# Reading an antibody interface, swap by swap

The starting design is an antibody Fv modelled against an Arthrobacter protein containing the C-terminal treble-clef zinc-finger domain of elongation factor G-binding proteins. All structures and effects on binding described here come from computer prediction, not laboratory testing.

Target: MKALTQAAIRKSFINASKSQTAAVNFPADFDEIDWENIDQFGWRDHKMPQRSYLVTESAGKPVTILLRAPELVSAGRKAMCALCEDLEDNDDVYLFVAPKAGSAGKNGNSVGTLIHSAFSCSRNVRMDVLPNPIHPDPELVKAERIRKLRERTEQFIRKVRG

Starting design: VH: EVQLVESGGGLVQPGGSLRLSCAASGFDLDRATMHWVRQAPGKGLEWVASIDPDRGSTSYADSVKGRFTISADTSKNTAYLQMNSLRAEDTAVYYCARASRYLSQGFQLILYWGQGTLVTVSS VL: DIQMTQSPSSLSASVGDRVTITCRASQSGRILVAWYQQKPGKAPKLLIYSTSTLYSGVPSRFSGSRSGTDFTLTISSLQPEDFATYYCQQSRSGTLYVTFGQGTKVEIK

Backbone model:
């Protein structure tokens, strides 16, 4: 995806108030993000640990979703991530909850989704592909996994908007 | 600018103790995974310990488990390696290092290294 | 834990030579490898991450690849500044532990 500034990310929230976007604490290594090799990224706010953020692209524009993490005292689970559908990542999967955009969100409506706690989806879809009788060409398999990641993320964005 | 400065190395007898310090600047330690990596004279790199202050988790190499303790004081932006029950085999240059979380997307990629501090364990 | 067996332990080469260094993982599967260069008296420097991605500012003569459990660092045309010791490194997602290969010393012939 195209490189983003912290300011651009703050402006791209679809489900957060101005005070919430102003309060975002970015990761210490923000300047180390490998923008060319990701479709999305996320992080947990270190000062507000019940908040996480997922940054992605939709229709060529940045989109950022405010997520609420579940109680962090609960161990994550070995489960399928709803976005990348990867099970081989050792990272745990959490149920994140996004307030809906607009008046639905103000009324308490939200959307839950399972995502890796390290927000590793862009890496997972690009990992080397083992031979597969259905799709023997590894580059085609990676391209399809990336396409599906983007598609499922778009579906999640629509649920948050809608 | 990211900088890591180790201190506390020196000469110590077998069975003794030492505490290494790693003063960090250019980033907040409480948001970073820190490592200690050592290198015996003329030998290769050996990972020693890691701390993730965000999750409160630590990990140790089998060769030092039970003898060494990694810690962090986020108010001083400093990581520590407490080394107890030192052995001659522990003689090495000790590097403090920071992993890049987002360049590697969760892989422990060690991007920034200090200049190292020498620990000599000898009678 | 995954062990990384690095070979050769040393090699001699001339400026302009193609140099290949290999790390073999003890297990197959989802493994990412980084490559480091270290000169005497200095801390290691990152060359390659995620198996094949060149770190910013590293010359394009360096490349990384994988075949099965073998991870390879290649220097296509050795330069005078490339005489150093090289290390591979792996870790797995969700863990804090790290494993280095034993190192390969590249010396002038």

Residues are numbered sequentially along each chain, not by an antibody convention. Heavy-chain CDR-H3 lies across target Pro27, Asp29, Glu32, Ile33 and Asp34 and reaches Arg123. The light chain meets target Asp86, Asp89, Asn90, Arg123 and Met127.

Each round is compared with the parent sequence, the best design so far. Swaps carry forward only when they improve on it.

## Round 1: heavy-chain S104P and light-chain L32M

Ser104 in CDR-H3 only grazes target Arg123, while Leu32 in CDR-L1 rests against Arg123 and Met127. What verdict would you give these swaps?

Result: Unfavourable; predicted binding goes down. No reliable pose emerges. Proline may constrain the loop, or flexible methionine may fit less snugly, but their effects cannot be separated.

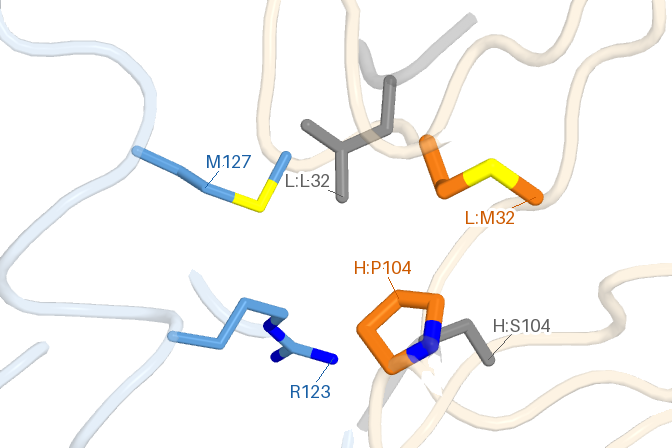
Light-chain L32M and heavy-chain S104P near target Arg123 and Met127, with old side chains gray, new ones orange and target residues blue. The close-ups each come from a single predicted structure, whose polar contacts are dashed; the description keeps to bonds found in a majority of the models.

## Round 2: heavy-chain L103Q and light-chain R92K

Leu103 in CDR-H3 lies against target Asp34, and Arg92 in CDR-L3 brushes Asn90. How is binding affected?

Result: Very negatively, by prediction. The binder's placement becomes uncertain. Losing leucine's nonpolar surface is a plausible cause, though neither swap is tested alone.

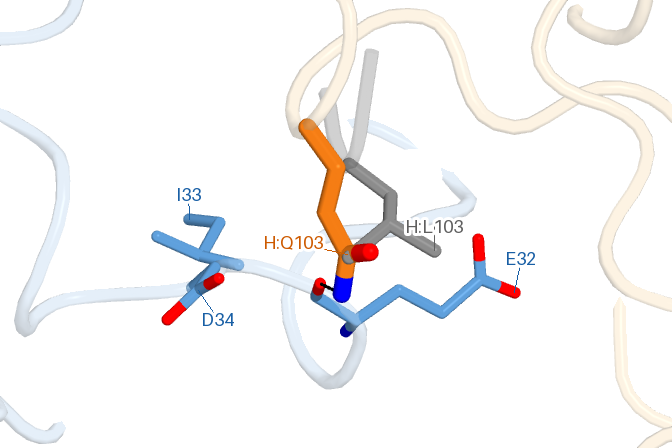
Heavy-chain L103Q beside target Glu32, Ile33 and Asp34.

## Round 3: light-chain L32I

Leu32 sits against target Arg123 and Met127. Would ordering L32I give you a better binder?

Result: No, a worse one is predicted. No dependable pose is found. Isoleucine is similarly hydrophobic but branches nearer the backbone, suggesting that leucine's shape matters.

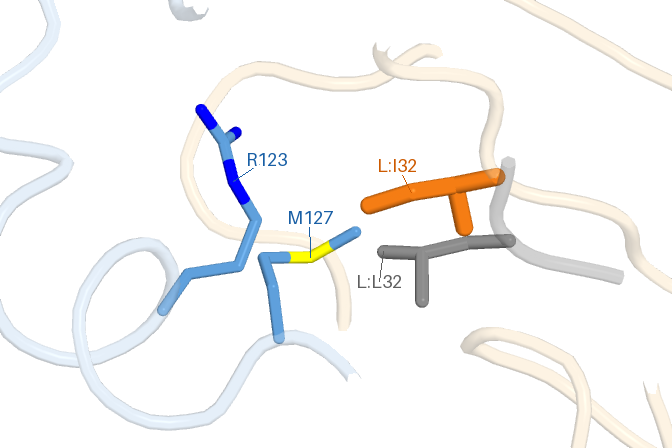
Light-chain L32I beside target Arg123 and Met127.

## Round 4: light-chain R30I

Arg30 in CDR-L1 forms a salt bridge with target Asp86 and touches Met127, but lies near the like-charged Arg145. Does the antibody bind better with R30I?

Result: No, far worse in the model. The pose is unresolved. Isoleucine cannot pair with Asp86, which probably outweighs any relief from repulsion.

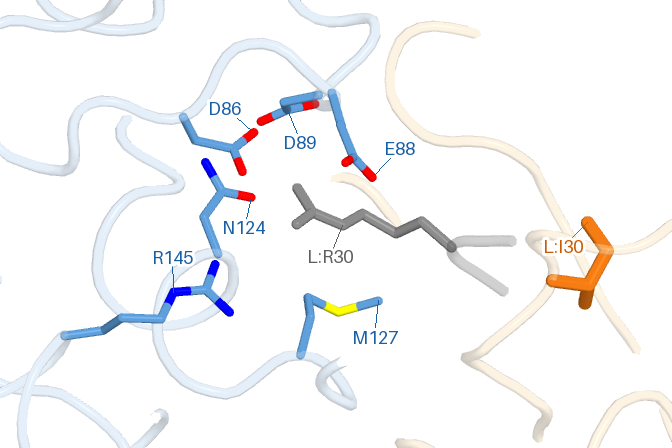
Light-chain R30I, overlaid on the earlier pose, near target Asp86, Glu88, Met127 and Arg145.

## Round 5: heavy-chain S104D and light-chain R30Q

Ser104 skims target Arg123, and Arg30 pairs with Asp86. Keep or toss?

Result: Toss; predicted binding worsens sharply. No trustworthy pose appears. Glutamine is polar but uncharged, so the lost salt bridge may again be responsible, although Asp104 could contribute.

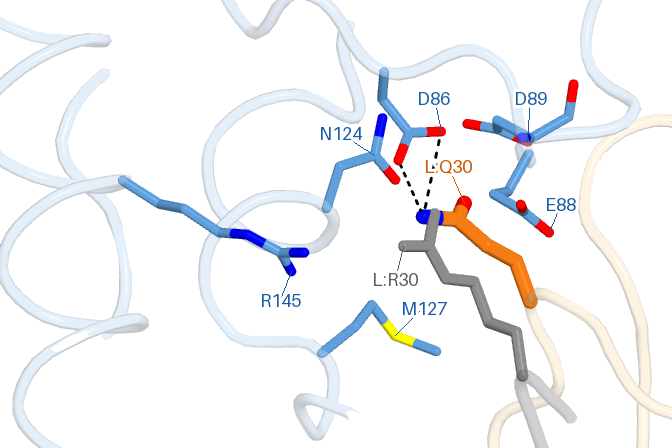
Light-chain R30Q near target Asp86, Glu88, Met127 and Arg145.

## Round 6: heavy-chain D30E and light-chain S93A

Asp30 in CDR-H1 has only glancing contact with target His46. Ser93 in CDR-L3 hydrogen-bonds to Asp89 and, through its backbone, to Asn90. What is your verdict?

Result: Strongly unfavourable; computed binding falls steeply. The model settles on no clear pose. Alanine lacks serine's hydrogen-bonding hydroxyl, but the longer Glu30 may share the blame.

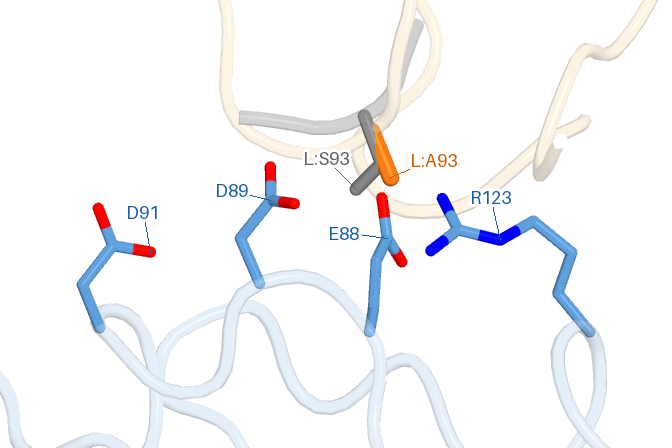
Light-chain S93A near target Glu88, Asp89, Asp91 and Arg123.

## Round 7: light-chain Y49R

Framework residue Tyr49 lies against target Asp34 and hydrogen-bonds to it. How does Y49R affect binding?

Result: Negatively, the model predicts. The binder cannot be placed reliably. Although arginine could pair with aspartate, tyrosine's rigid ring and hydroxyl seem to suit this spot better.

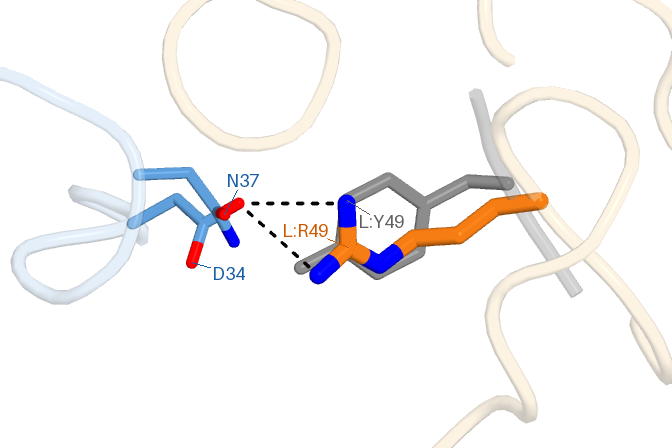
Light-chain Y49R beside target Asp34 and Asn37.

## Round 8: heavy-chain Y102F

Tyr102 in CDR-H3 nestles among target Pro27, Asp29, Ile33 and Trp43. Would ordering Y102F give you a better binder?

Result: No, a roughly equivalent one is predicted, so the parent sequence stays. Phe102 retains those contacts, adding Phe41 and a backbone hydrogen bond to Asp29. The hydroxyl appears dispensable in this largely nonpolar patch.

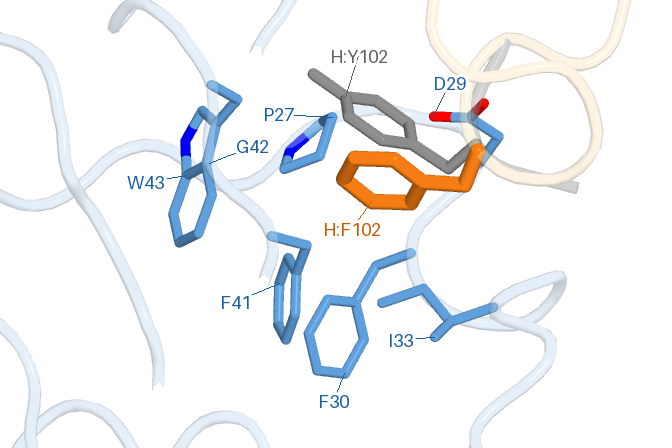
Heavy-chain Y102F among target Pro27, Asp29, Ile33, Phe41 and Trp43.

## Round 9: heavy-chain R31E and Y102V

Arg31 in CDR-H1 leans on target His46, while Tyr102 contacts Pro27, Asp29, Ile33 and Trp43. Does the antibody bind better with these swaps?

Result: Yes, far better by prediction, and both enter the parent sequence. Glu31 keeps His46 and hydrogen-bonds to the backbone of target Ala28, despite the nearby negative Asp29. Val102 gives up Trp43 but adds Glu32 and Phe41. Heavy-chain Arg98 shifts its salt bridge from target Glu32 to Asp29. Compact valine may let the loop settle better, but neither swap can claim the gain alone.

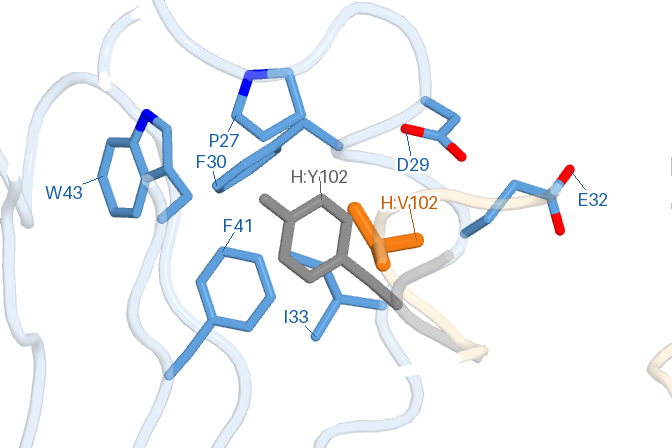
Heavy-chain Y102V among target Pro27, Asp29, Glu32, Ile33, Phe41 and Trp43.

## Round 10: heavy-chain S100F

Ser100 in CDR-H3 now just brushes target Asp29. Keep or toss S100F?

Result: Toss; modelled binding becomes much worse. No convincing pose remains. A bulky ring may crowd the interface or distort the loop.

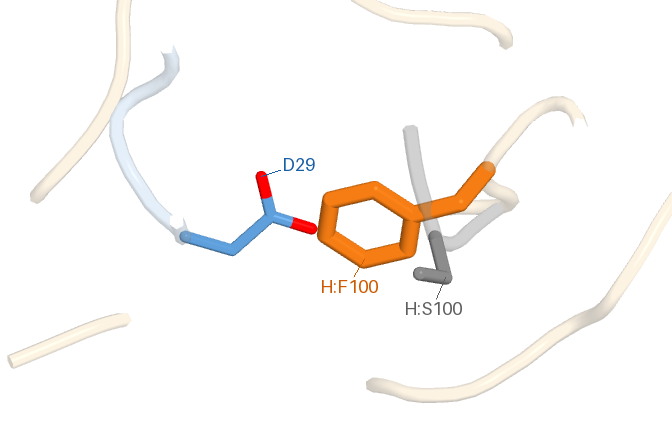
Heavy-chain S100F, overlaid on the earlier pose, beside target Asp29.

## Round 11: heavy-chain E31N

Glu31 hydrogen-bonds to the backbone of target Ala28 and touches His46, close to negative Asp29. What verdict would you give E31N?

Result: Unfavourable; predicted binding drops. Asn31 touches Ala28 and hydrogen-bonds to His46, but the Ala28 backbone bond disappears, as does the salt bridge from heavy-chain Asp54 to target Arg44. Despite new bonds elsewhere, glutamate's reach and charge seem preferable.

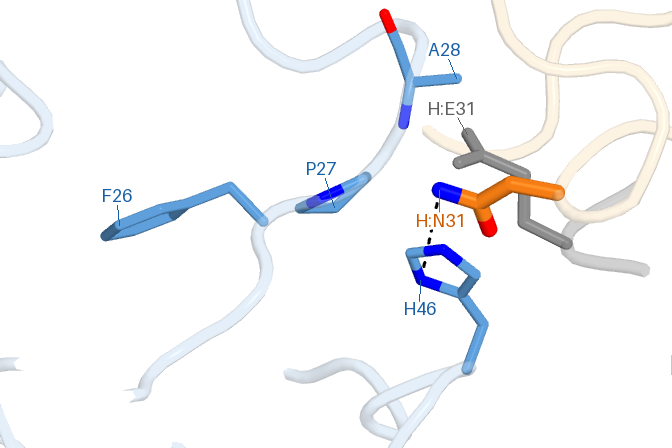
Heavy-chain E31N near target Pro27, Ala28 and His46.

## Round 12: heavy-chain A32F

Ala32 in CDR-H1 makes no consistent contact with the target. How is binding affected by A32F?

Result: Positively, by prediction, and it joins the parent sequence. Phe32 lies against target Ala28 and Asp29, while heavy-chain Arg101 gains contact with Pro27. The ring probably fills empty space, outweighing losses such as the salt bridge from heavy-chain Arg98 to Asp29.

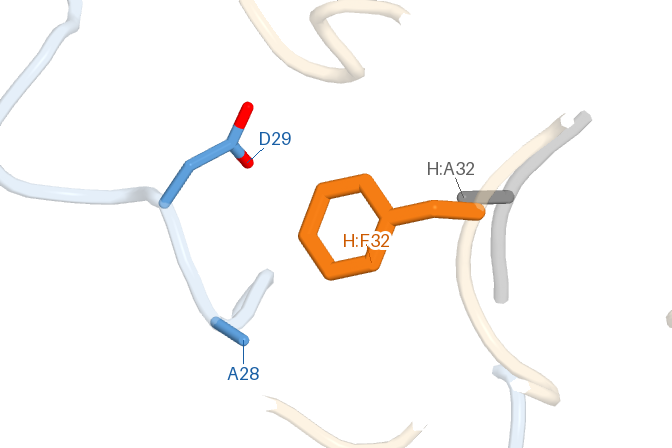
Heavy-chain A32F beside target Ala28 and Asp29.

## Round 13: light-chain S50W

Ser50 in CDR-L2 hydrogen-bonds to target Arg123. Would ordering S50W give you a better binder?

Result: No, a worse one is expected. Trp50 rests on Arg123 without that bond, and light-chain Arg30 loses a salt bridge to target Glu88. Heavy-chain Arg98 gains salt bridges, but the large ring may disturb the overall fit.

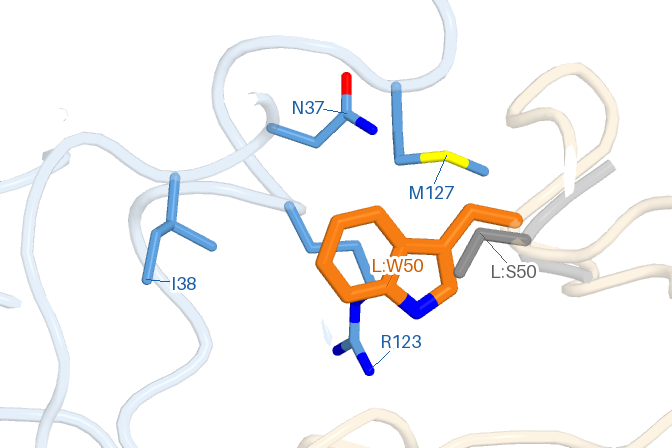
Light-chain S50W near target Asn37, Ile38, Arg123 and Met127.

## Round 14: heavy-chain R101H and V102Y

Arg101 in CDR-H3 touches target Pro27 and hydrogen-bonds to the Arg44 backbone. Val102 contacts Pro27, Asp29, Glu32, Ile33 and Phe41. Does the antibody bind better with these swaps?

Result: No, far worse in the model. His101 keeps only a backbone hydrogen bond to Asp29. Tyr102 reaches Trp43 and the Gly42 backbone but leaves Glu32. Histidine's shorter reach, tyrosine's bulk or both may be responsible.

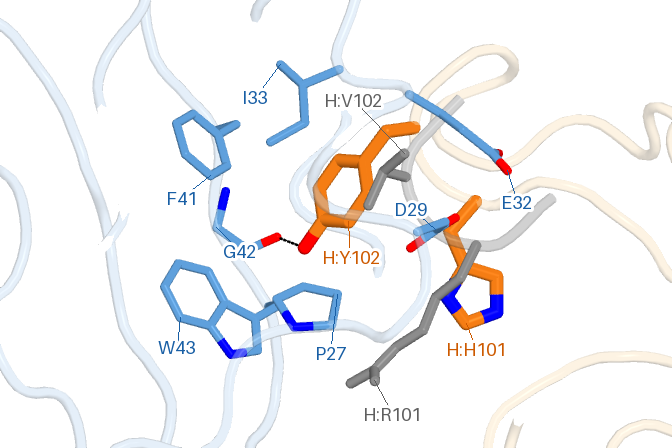
Heavy-chain R101H and V102Y near target Pro27, Asp29, Phe41, Gly42 and Trp43.

## Round 15: light-chain R30Y and L32Q

Arg30 now pairs with target Asp86 and Glu88 and hydrogen-bonds to Asn124. Leu32 rests on Arg123 and Met127. Keep or toss?

Result: Toss; predicted binding worsens greatly. The pose shifts, and neither new residue holds a lasting target contact. Removing both the charge and the hydrophobic packing probably unmoors CDR-L1.

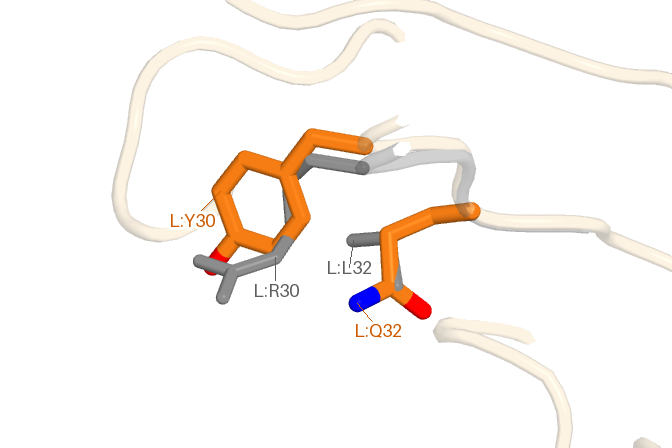
Light-chain R30Y and L32Q, with the old binder overlaid on the new pose and no target residue close enough to draw.

## Round 16: heavy-chain F107E

Phe107 in CDR-H3 lies against target Arg123. What verdict would you give F107E?

Result: Favourable; predicted binding goes up, and the swap enters the parent sequence. Glu107 only grazes Arg123, with no salt bridge, so its own contacts do not explain the gain. The loop may settle better, since heavy-chain Ser104 gains a hydrogen bond to Arg123 and Gln105 reaches target Gly42 and Ala118.

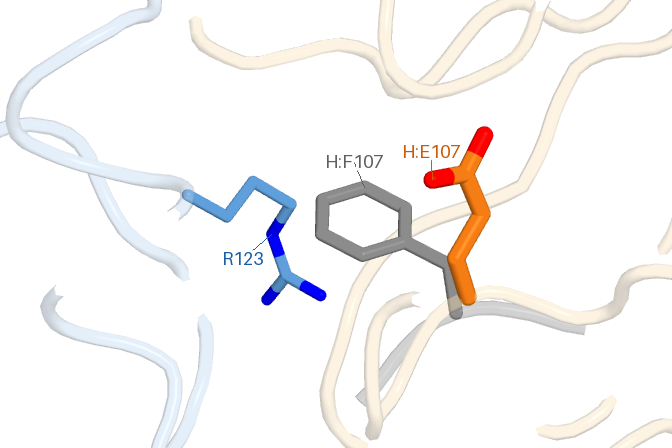
Heavy-chain F107E beside target Arg123.

## Round 17: light-chain R30Y

Arg30 now forms salt bridges with target Asp86 and Asp128, hydrogen-bonds to Asn90 and Asn124, and touches Glu88 and Met127. How does R30Y alone affect binding?

Result: Very negatively, by prediction. Tyr30 touches Asp89 and Asn90 and hydrogen-bonds to Arg123, but the salt bridges vanish. As with the other uncharged replacements, this acidic patch appears to need a positive partner.

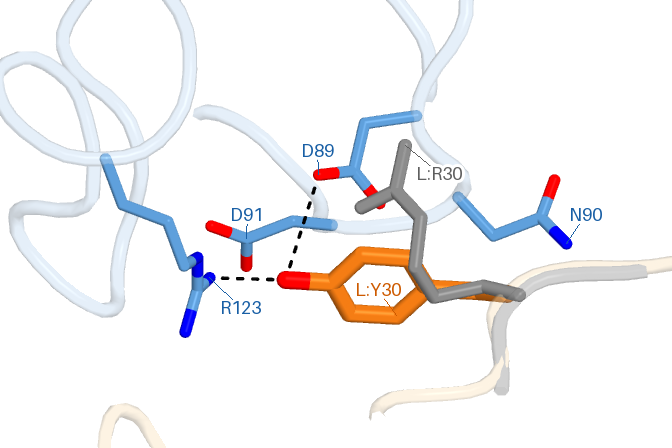
Light-chain R30Y, with the old binder overlaid on the new pose, near target Asp89, Asn90, Asp91 and Arg123.

## The final design

The best design comes from round 16 and carries heavy-chain R31E, A32F, Y102V and F107E, with the light chain unchanged. It is predicted to bind far better than the start, with a confidently modelled interface.

Final design: VH: EVQLVESGGGLVQPGGSLRLSCAASGFDLDEFTMHWVRQAPGKGLEWVASIDPDRGSTSYADSVKGRFTISADTSKNTAYLQMNSLRAEDTAVYYCARASRVLSQGEQLILYWGQGTLVTVSS VL: DIQMTQSPSSLSASVGDRVTITCRASQSGRILVAWYQQKPGKAPKLLIYSTSTLYSGVPSRFSGSRSGTDFTLTISSLQPEDFATYYCQQSRSGTLYVTFGQGTKVEIK

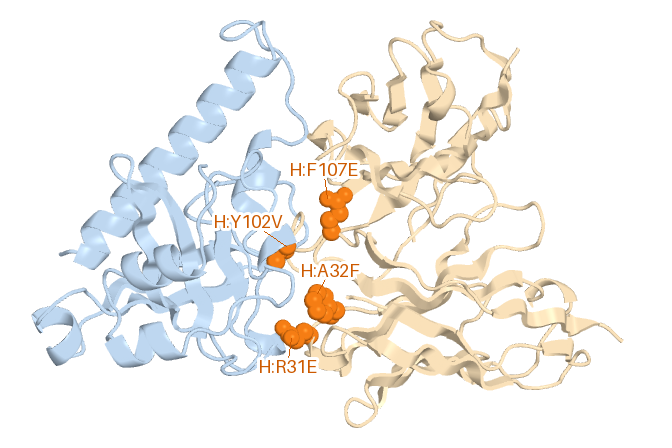
The final complex, with the target pale blue, the binder pale orange and the side chains changed from the start as orange spheres.

## What this target wants from a binder

On the heavy chain, the predictions favour glutamate at 31 beside target Ala28 and His46, an aromatic ring at 32 against Ala28 and Asp29, and a small residue at 100. Position 102 suits a hydrophobic side chain facing target Pro27, Ile33 and Phe41. Valine is the best-supported choice, although its gain comes together with Glu31. Glutamate is preferred to phenylalanine at 107, near target Arg123. Arg101 and Leu103 look worth retaining, on evidence from paired swaps only.

On the light chain, the predictions favour arginine at 30 for the acidic patch around target Asp86, leucine at 32 against Arg123 and Met127, tyrosine at 49 for Asp34, and serine at 50 beside Arg123. Ser93 is a more tentative preference.

The predictions argue most consistently against removing the positive charge at light-chain 30. They also disfavour reshaping light-chain Leu32, trading light-chain Tyr49 for arginine, and placing bulky rings at heavy-chain 100 or light-chain 50.